# Design review: an antibody Fv against Protein OS-9 homolog

The target was the MRH domain of Protein OS-9 homolog from Yarrowia lipolytica.

Target sequence: GDCLFYEQGFFSYRFCYGSGVVQYRRHGDNYFPRIYPPPQADDSPTFVLGSFEKDDTTNTVTSAGGIPFLAHRLRSGTHCPLTGANREIEVQFVCDKNVQHDHILWIKEKRTCNYVMQVGTPRLCKD

Starting Fv, numbered sequentially along each chain: VH: QVQLVQSGAEVKKPGASVKVSCKASGYTFTDYAIHWVRQAPGQGLEWMGYIEPDDGDTKYNEKFKGKATMTSDTSASTAYMELSSLRSDDTAVYYCARVKEGGYSLAYWGQGTTVTVSS VL: DIVMTQSPSTLSASVGDRVTITCKASQSVYYNLAWYQQKPGKAPKLLISDADTLQSGVPSRFSGSGSGTEFTLTISSLQPDDFATYFCQQVYASPLTFGQGTKLEIK

The predicted pose of the binder on its target:
Amino acid sequence: GDCLFYEQGFFSYRFCYGSGVVQYRRHGDNYFPRIYPPPQADDSPTFVLGSFEKDDTTNTVTSAGGIPFLAHRLRSGTHCPLTGANREIEVQFVCDKNVQHDHILWIKEKRTCNYVMQVGTPRLCKD
Amino acid sequence: QVQLVQSGAEVKKPGASVKVSCKASGYTFTDYAIHWVRQAPGQGLEWMGYIEPDDGDTKYNEKFKGKATMTSDTSASTAYMELSSLRSDDTAVYYCARVKEGGYSLAYWGQGTTVTVSS
Amino acid sequence: DIVMTQSPSTLSASVGDRVTITCKASQSVYYNLAWYQQKPGKAPKLLISDADTLQSGVPSRFSGSGSGTEFTLTISSLQPDDFATYFCQQVYASPLTFGQGTKLEIK
């Protein structure tokens, strides 16, 4: 299905269920349409932060503060010349009952070329 | 108010070792890499490597492998760099620095630790 | 290793001048370029990240431009506080190399 987009600072991010997470240069105007793939006149690279293709482990992890979430660890991202290893990202799903649709809450690079992303979803909320 | 405070100046003889400390405050220590940069007298800046305090993983500039050892103590929010088998050309100011939020540029710097190696 | 070459090595200028310092990378580092200012006896100070992003608290007379292999730091109207040594650094690949520095002096 559908993809989620997130804008933060210099970067834009796209998360597609079953495919993965990519990072690319933010194209400054957030009013009209978030563009993927980035315009070809932009020399900035697109980086895969993680892919579903080689990492299918799903774990439930209780966060600090007692709020449970589901996590997928996505490996096989683009090679990182800083570390010499491939990028990877942990995608965490948490309950967000105040929305109708999934949305990216935040993305953080917790270690060099290693990322965490949190997705709010009504589908994890108990009635 | 991110701050990095380094240990004081050191005078050592050739063959000795020295351990420079870098105490961090004002942020969650395990969230950001600490880099080490050296500057010999009258010279430019030279990147030595970084440590990830989260798990202690390191990346060294090949030039300093075997010379420098980077460690950290998360309970003390402190990074360390040990220089072994000191030579006179190890005389320099050594800086620790923390990356900026969302990038790898060095936004926060310690005051520097002067290490002088002389007989 | 990616070699970063700055030019000029020394630049003499007067208060009020517009100055330009260039930094050339031996291979593409894309936008992964930082600029630092250093005064004698002090730690470097980050001015510009990501080639053109001004760091908080840095005066707007400083600007950066470029991508790939060629980058420019510009000071639009020099102030007395700007006489210092300037370094570029690529943060694309380890080792994270600096340029050799540009000393900006009073004419």

All structures and binding outcomes described here were computed, not measured.

## Round 1: light S94T

The light S94T variant was predicted to bind about as well as the starting design. In CDR-L3, light Ser94 made a backbone-to-backbone hydrogen bond with target Pro81, and both rested against target Leu82 and bonded to its backbone. Threonine, which also carries a hydroxyl, preserved all of this and added a bond to the target Pro81 backbone. Heavy Tyr104 gained a hydrogen bond to target Tyr115, while light Leu96 lost contact with target Leu82. Gains and losses may have cancelled, and the starting design remained the running best.

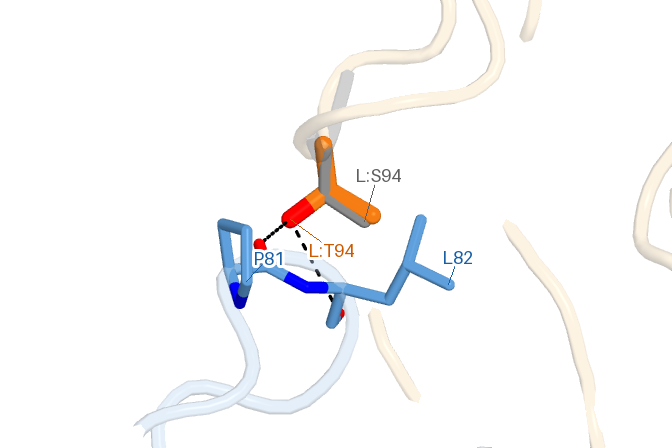
Light S94T beside target Pro81 and Leu82, with the old side chain in gray, the new one in orange and target residues in blue. These views use one predicted model apiece and draw its polar contacts as dashes; the text counts only contacts that most of the models share.

## Round 2: light N32M

According to the structural model, light N32M increased binding. Light Asn32, in CDR-L1, had made no lasting contact with the target, whereas methionine lay against target Phe47. A longer, flexible, nonpolar side chain probably suited this aromatic ring better than a short polar amide. The variant became the running best.

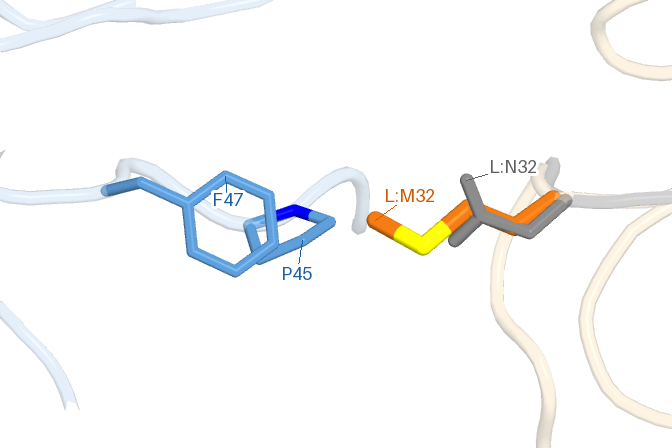
Light N32M with target Pro45 and Phe47.

## Round 3: light M32Y

For the light M32Y variant, predicted binding deteriorated. Tyrosine still met target Phe47, but its neighbours lost contacts: light Tyr30 with target Pro45, and light Tyr31 with target Phe11. A salt bridge from heavy Asp57 to target Arg111 also disappeared. The hydroxyl-tipped ring may have been too long or too polar for the space, unsettling CDR-L1. Methionine stayed.

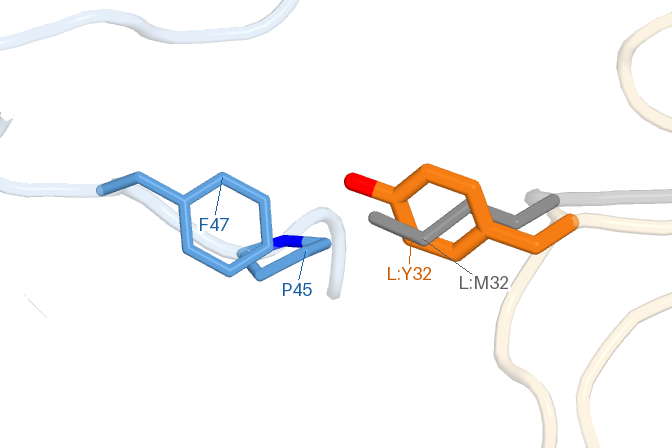
Light M32Y with target Pro45 and Phe47.

## Round 4: light A93S

Carrying light A93S, the binder was expected to attach about as firmly as the running best. Light Ala93, in CDR-L3, had sat against target Pro81, while the more polar serine only grazed that residue and target Leu82. Heavy Asp54 also lost its packing against target Arg111. Neither loss appeared to cost much, and alanine was retained.

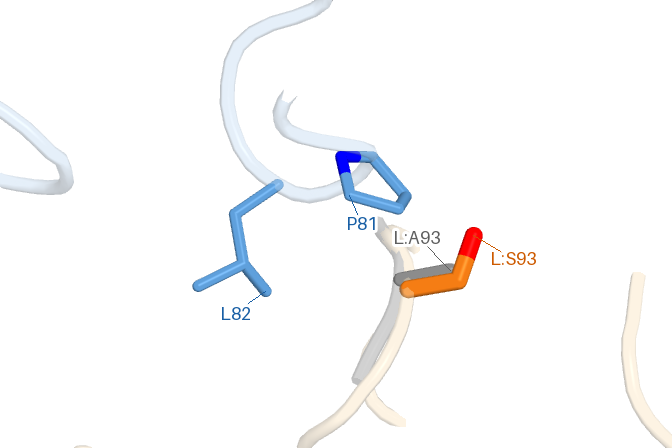
Light A93S near target Pro81 and Leu82.

## Round 5: heavy D54W

As for heavy D54W, the binder ended up with worse computed binding. In CDR-H2, heavy Asp54 had both pressed against target Arg111 and formed a salt bridge with it. Tryptophan spread across target Lys110 and Arg111 but could not pair with their charges, and the heavy Asp57 salt bridge was lost too. A bulky, largely nonpolar ring seemed a poor fit for this charged patch, and the change was dropped.

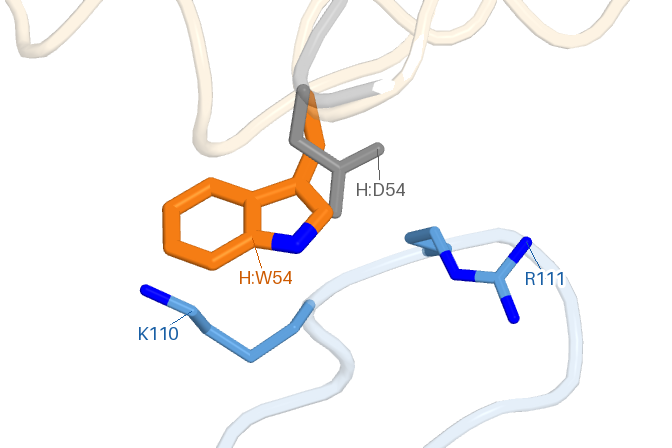
Heavy D54W alongside target Lys110 and Arg111.

## Round 6: light M32T

The model suggested that light M32T hindered recognition of the target. Threonine gave up methionine's contact with target Phe47 and found no stable replacement, while light Tyr31 came away from target Pro45. Like the original asparagine, it was probably too short to reach the aromatic ring. The running best kept methionine.

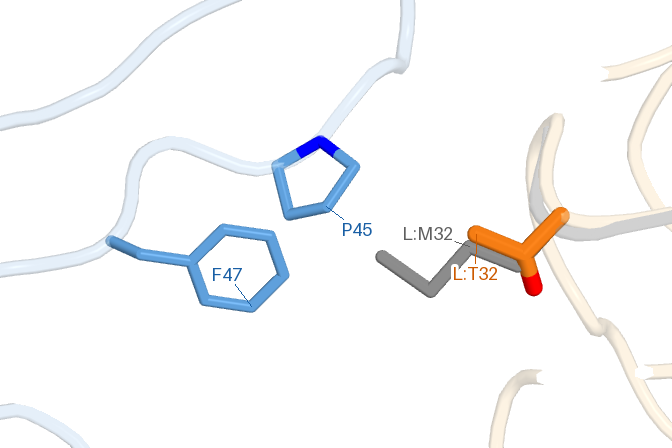
Light M32T with target Pro45 and Phe47.

## Round 7: light D52S

The light D52S variant was predicted to bind the target better. Light Asp52, in CDR-L2, had formed a salt bridge with target Arg25, and serine made no consistent target contact, so the contacts did not explain the gain. One possibility was that the bridge did not repay the cost of drawing a charged group partly out of water. The change joined light N32M in the running best.

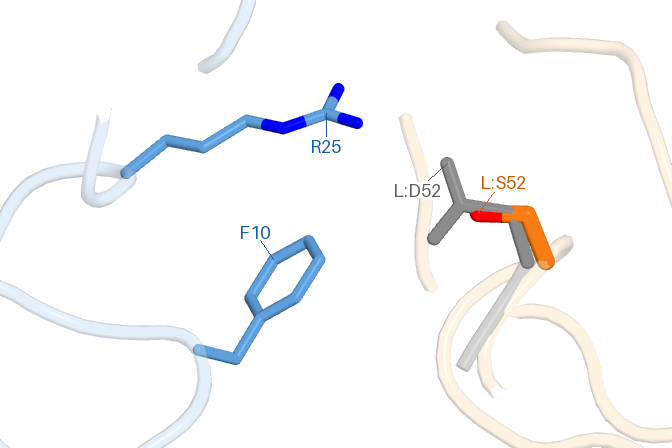
Light D52S near target Phe10 and Arg25.

## Round 8: light Y92M

In the structural model, light Y92M decreased binding sharply. Light Tyr92, in CDR-L3, had rested on target Pro81; with methionine there, the binder could not be placed reliably on the target, so no new contacts could be trusted. Aromatic rings pair well with proline rings, and this pair may have helped to anchor the whole Fv. Tyrosine was retained.

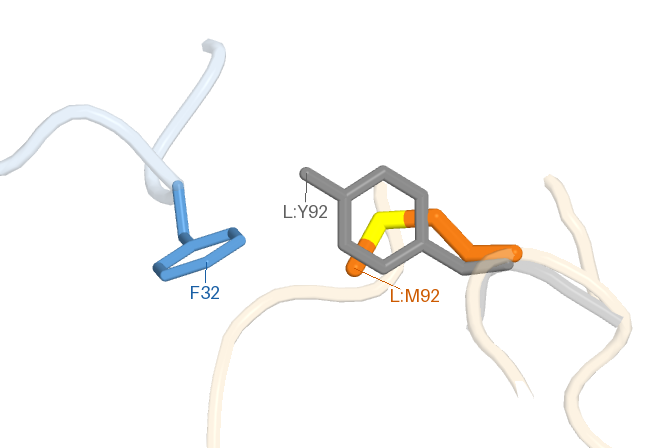
Light Y92M with target Phe32, shown with the previous binder superimposed on the new pose.

## Round 9: light M32F

For the light M32F variant, modelled binding persisted roughly unchanged. Phenylalanine contacted target Phe47 as methionine had, although the salt bridge from heavy Asp57 to target Arg111 was lost. Unlike tyrosine, it spared the neighbouring CDR-L1 contacts, which pointed to the hydroxyl as the likely difficulty in round 3. With nothing gained, methionine stayed.

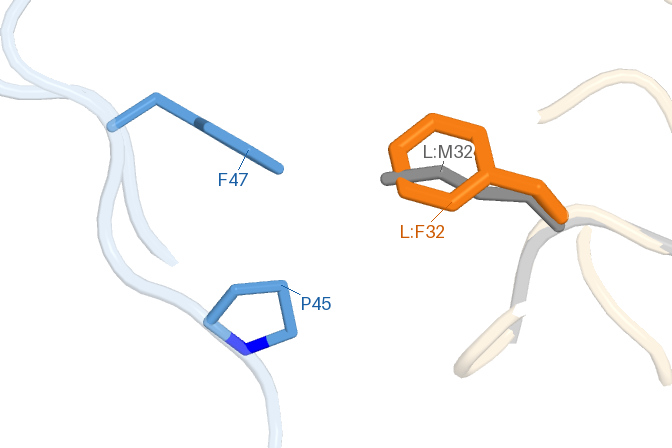
Light M32F with target Pro45 and Phe47.

## Round 10: heavy D57I

With heavy D57I, the binder was expected to hold the target with about equal firmness. Isoleucine at this CDR-H2 position removed the salt bridge to target Arg111 and made no steady contact of its own. Meanwhile, heavy Glu52 gained packing against target Thr112, and heavy Asp55 against target Arg111. The loop's other acidic residues apparently made this bridge dispensable. The change was not carried forward.

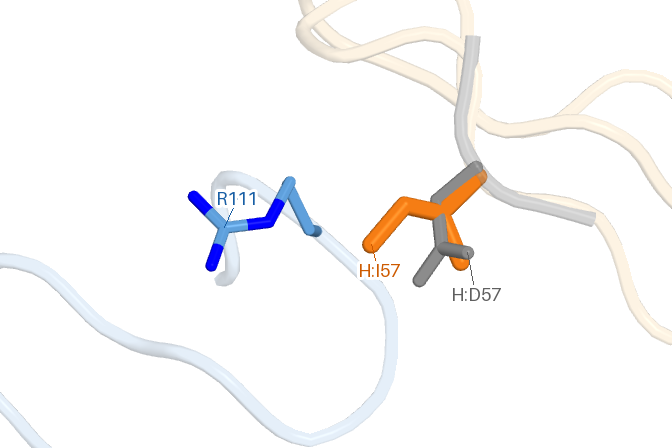
Heavy D57I near target Arg111.

## Round 11: heavy I34L

As for heavy I34L, the binder came out slightly better in predicted binding. Neither isoleucine nor leucine at this CDR-H1 position made lasting contact with the target, so the contacts offered no explanation. The differently branched side chain might have subtly altered the packing beneath the loop. The change entered the running best, alongside light N32M and D52S.

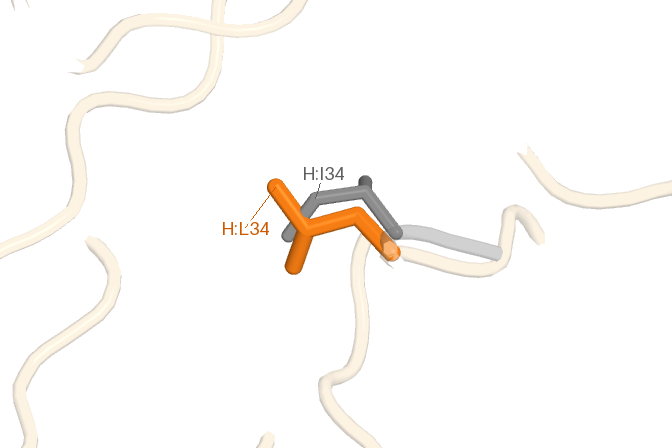
Heavy I34L, with no target residue near enough to be drawn.

## Round 12: heavy D54Q

The model suggested that heavy D54Q had little effect on recognition. Glutamine lost aspartate's salt bridge to target Arg111 but still lay against that residue. Heavy Asp31 picked up contacts with target Lys108 and Lys110, as did heavy Glu52 with target Thr112. Since a neutral polar residue was tolerated, tryptophan's penalty in round 5 probably involved bulk or hydrophobicity more than lost charge. Aspartate was kept.

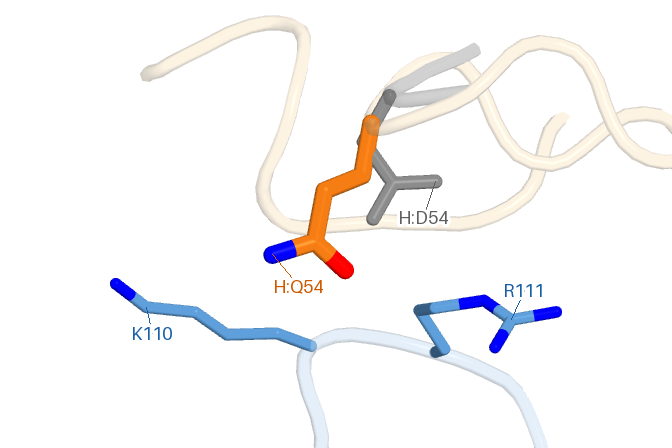
Heavy D54Q alongside target Lys110 and Arg111.

## Round 13: light S52Y

The light S52Y variant was computed to bind worse than the running best. Light Ser52 had only brushed target Arg25, whereas tyrosine pressed against it, and heavy Asp31 gained contact with target Lys108. These added contacts did not account for the decline. Both aspartate and tyrosine had now engaged target Arg25 and fared worse than serine, suggesting that a small, neutral residue suited the position. Serine stayed.

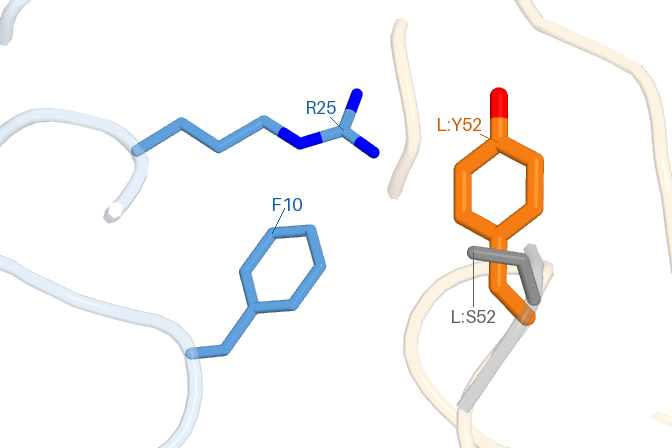
Light S52Y near target Phe10 and Arg25.

## Round 14: heavy D55W

According to the structural model, heavy D55W decreased binding. Heavy Asp55, in CDR-H2, had formed a salt bridge with target Arg111. Tryptophan replaced it with packing alone, and heavy Asp54 lost both its bridge and its packing to the same arginine. Heavy Glu52 gained packing against target Thr112, but the large ring probably disrupted too much of the acidic cluster for that to compensate. The change was discarded.

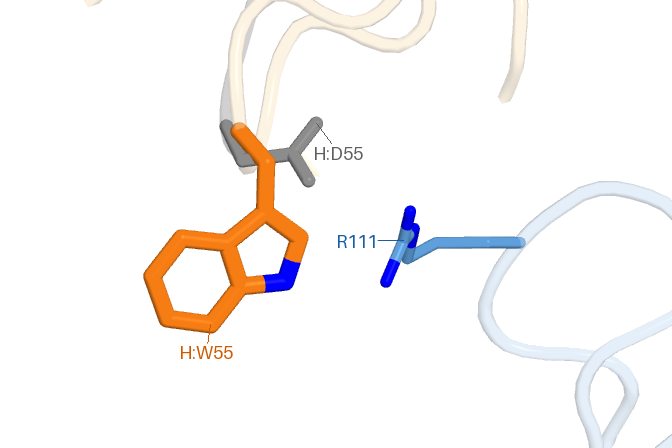
Heavy D55W beside target Arg111.

## Round 15: light S94T

For light S94T, now made in the updated running best, predicted binding stayed about level. Threonine again kept serine's contacts with target Pro81 and Leu82 and added a hydrogen bond to the proline's backbone. Light Leu96 again lost contact with target Leu82, and this time heavy Tyr104 lost its packing against target Thr112. The extra methyl group seemed only to redistribute contacts, and serine was retained.

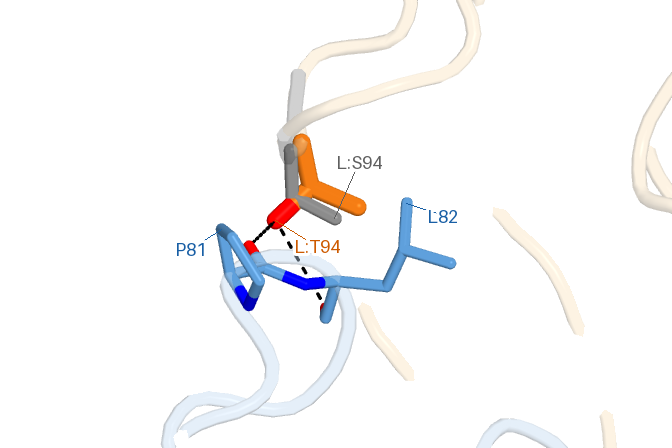
Light S94T beside target Pro81 and Leu82.

## The overall best: light N32M, light D52S and heavy I34L

Final Fv: VH: QVQLVQSGAEVKKPGASVKVSCKASGYTFTDYALHWVRQAPGQGLEWMGYIEPDDGDTKYNEKFKGKATMTSDTSASTAYMELSSLRSDDTAVYYCARVKEGGYSLAYWGQGTTVTVSS VL: DIVMTQSPSTLSASVGDRVTITCKASQSVYYMLAWYQQKPGKAPKLLISDASTLQSGVPSRFSGSGSGTEFTLTISSLQPDDFATYFCQQVYASPLTFGQGTKLEIK

This design was predicted to bind far better than the starting one, with moderate confidence in its modelled interface.

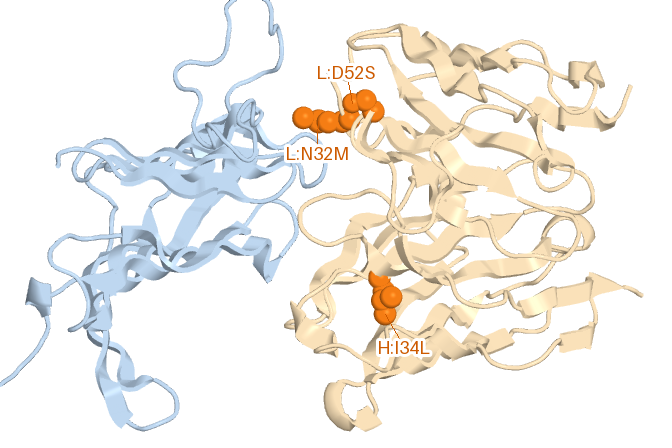
The whole final complex, with the target in pale blue, the binder in pale orange and the side chains from light N32M, light D52S and heavy I34L as orange spheres.

## What the predictions favored

On the light chain, the predictions favored a nonpolar side chain at position 32 long enough to reach target Phe47, either methionine or phenylalanine. Nearby, light Tyr30, Tyr31 and Asp50 together covered target Phe10, Phe11, Ser44 and Pro45, though none was varied. CDR-L3 held target Pro81 and Leu82, with light Tyr92 appearing essential on the evidence of one substitution. Light position 93 accepted alanine or serine, and 94 accepted serine or threonine. Light position 52 did best with small, neutral serine.

On the heavy chain, the predictions favored a polar, mostly acidic CDR-H2 around target Arg111, although the charge at either position 54 or 57 could be spared. Heavy Tyr50 and Glu52 met target Thr112, and heavy Tyr104 spanned target Leu82, Glu109 and Thr112; these three went untested. Leucine had a slight edge at heavy position 34.

The changes to avoid were tryptophan at heavy 54 or 55, asparagine, threonine or tyrosine at light 32, aspartate or tyrosine at light 52 and, above all, methionine in place of light Tyr92.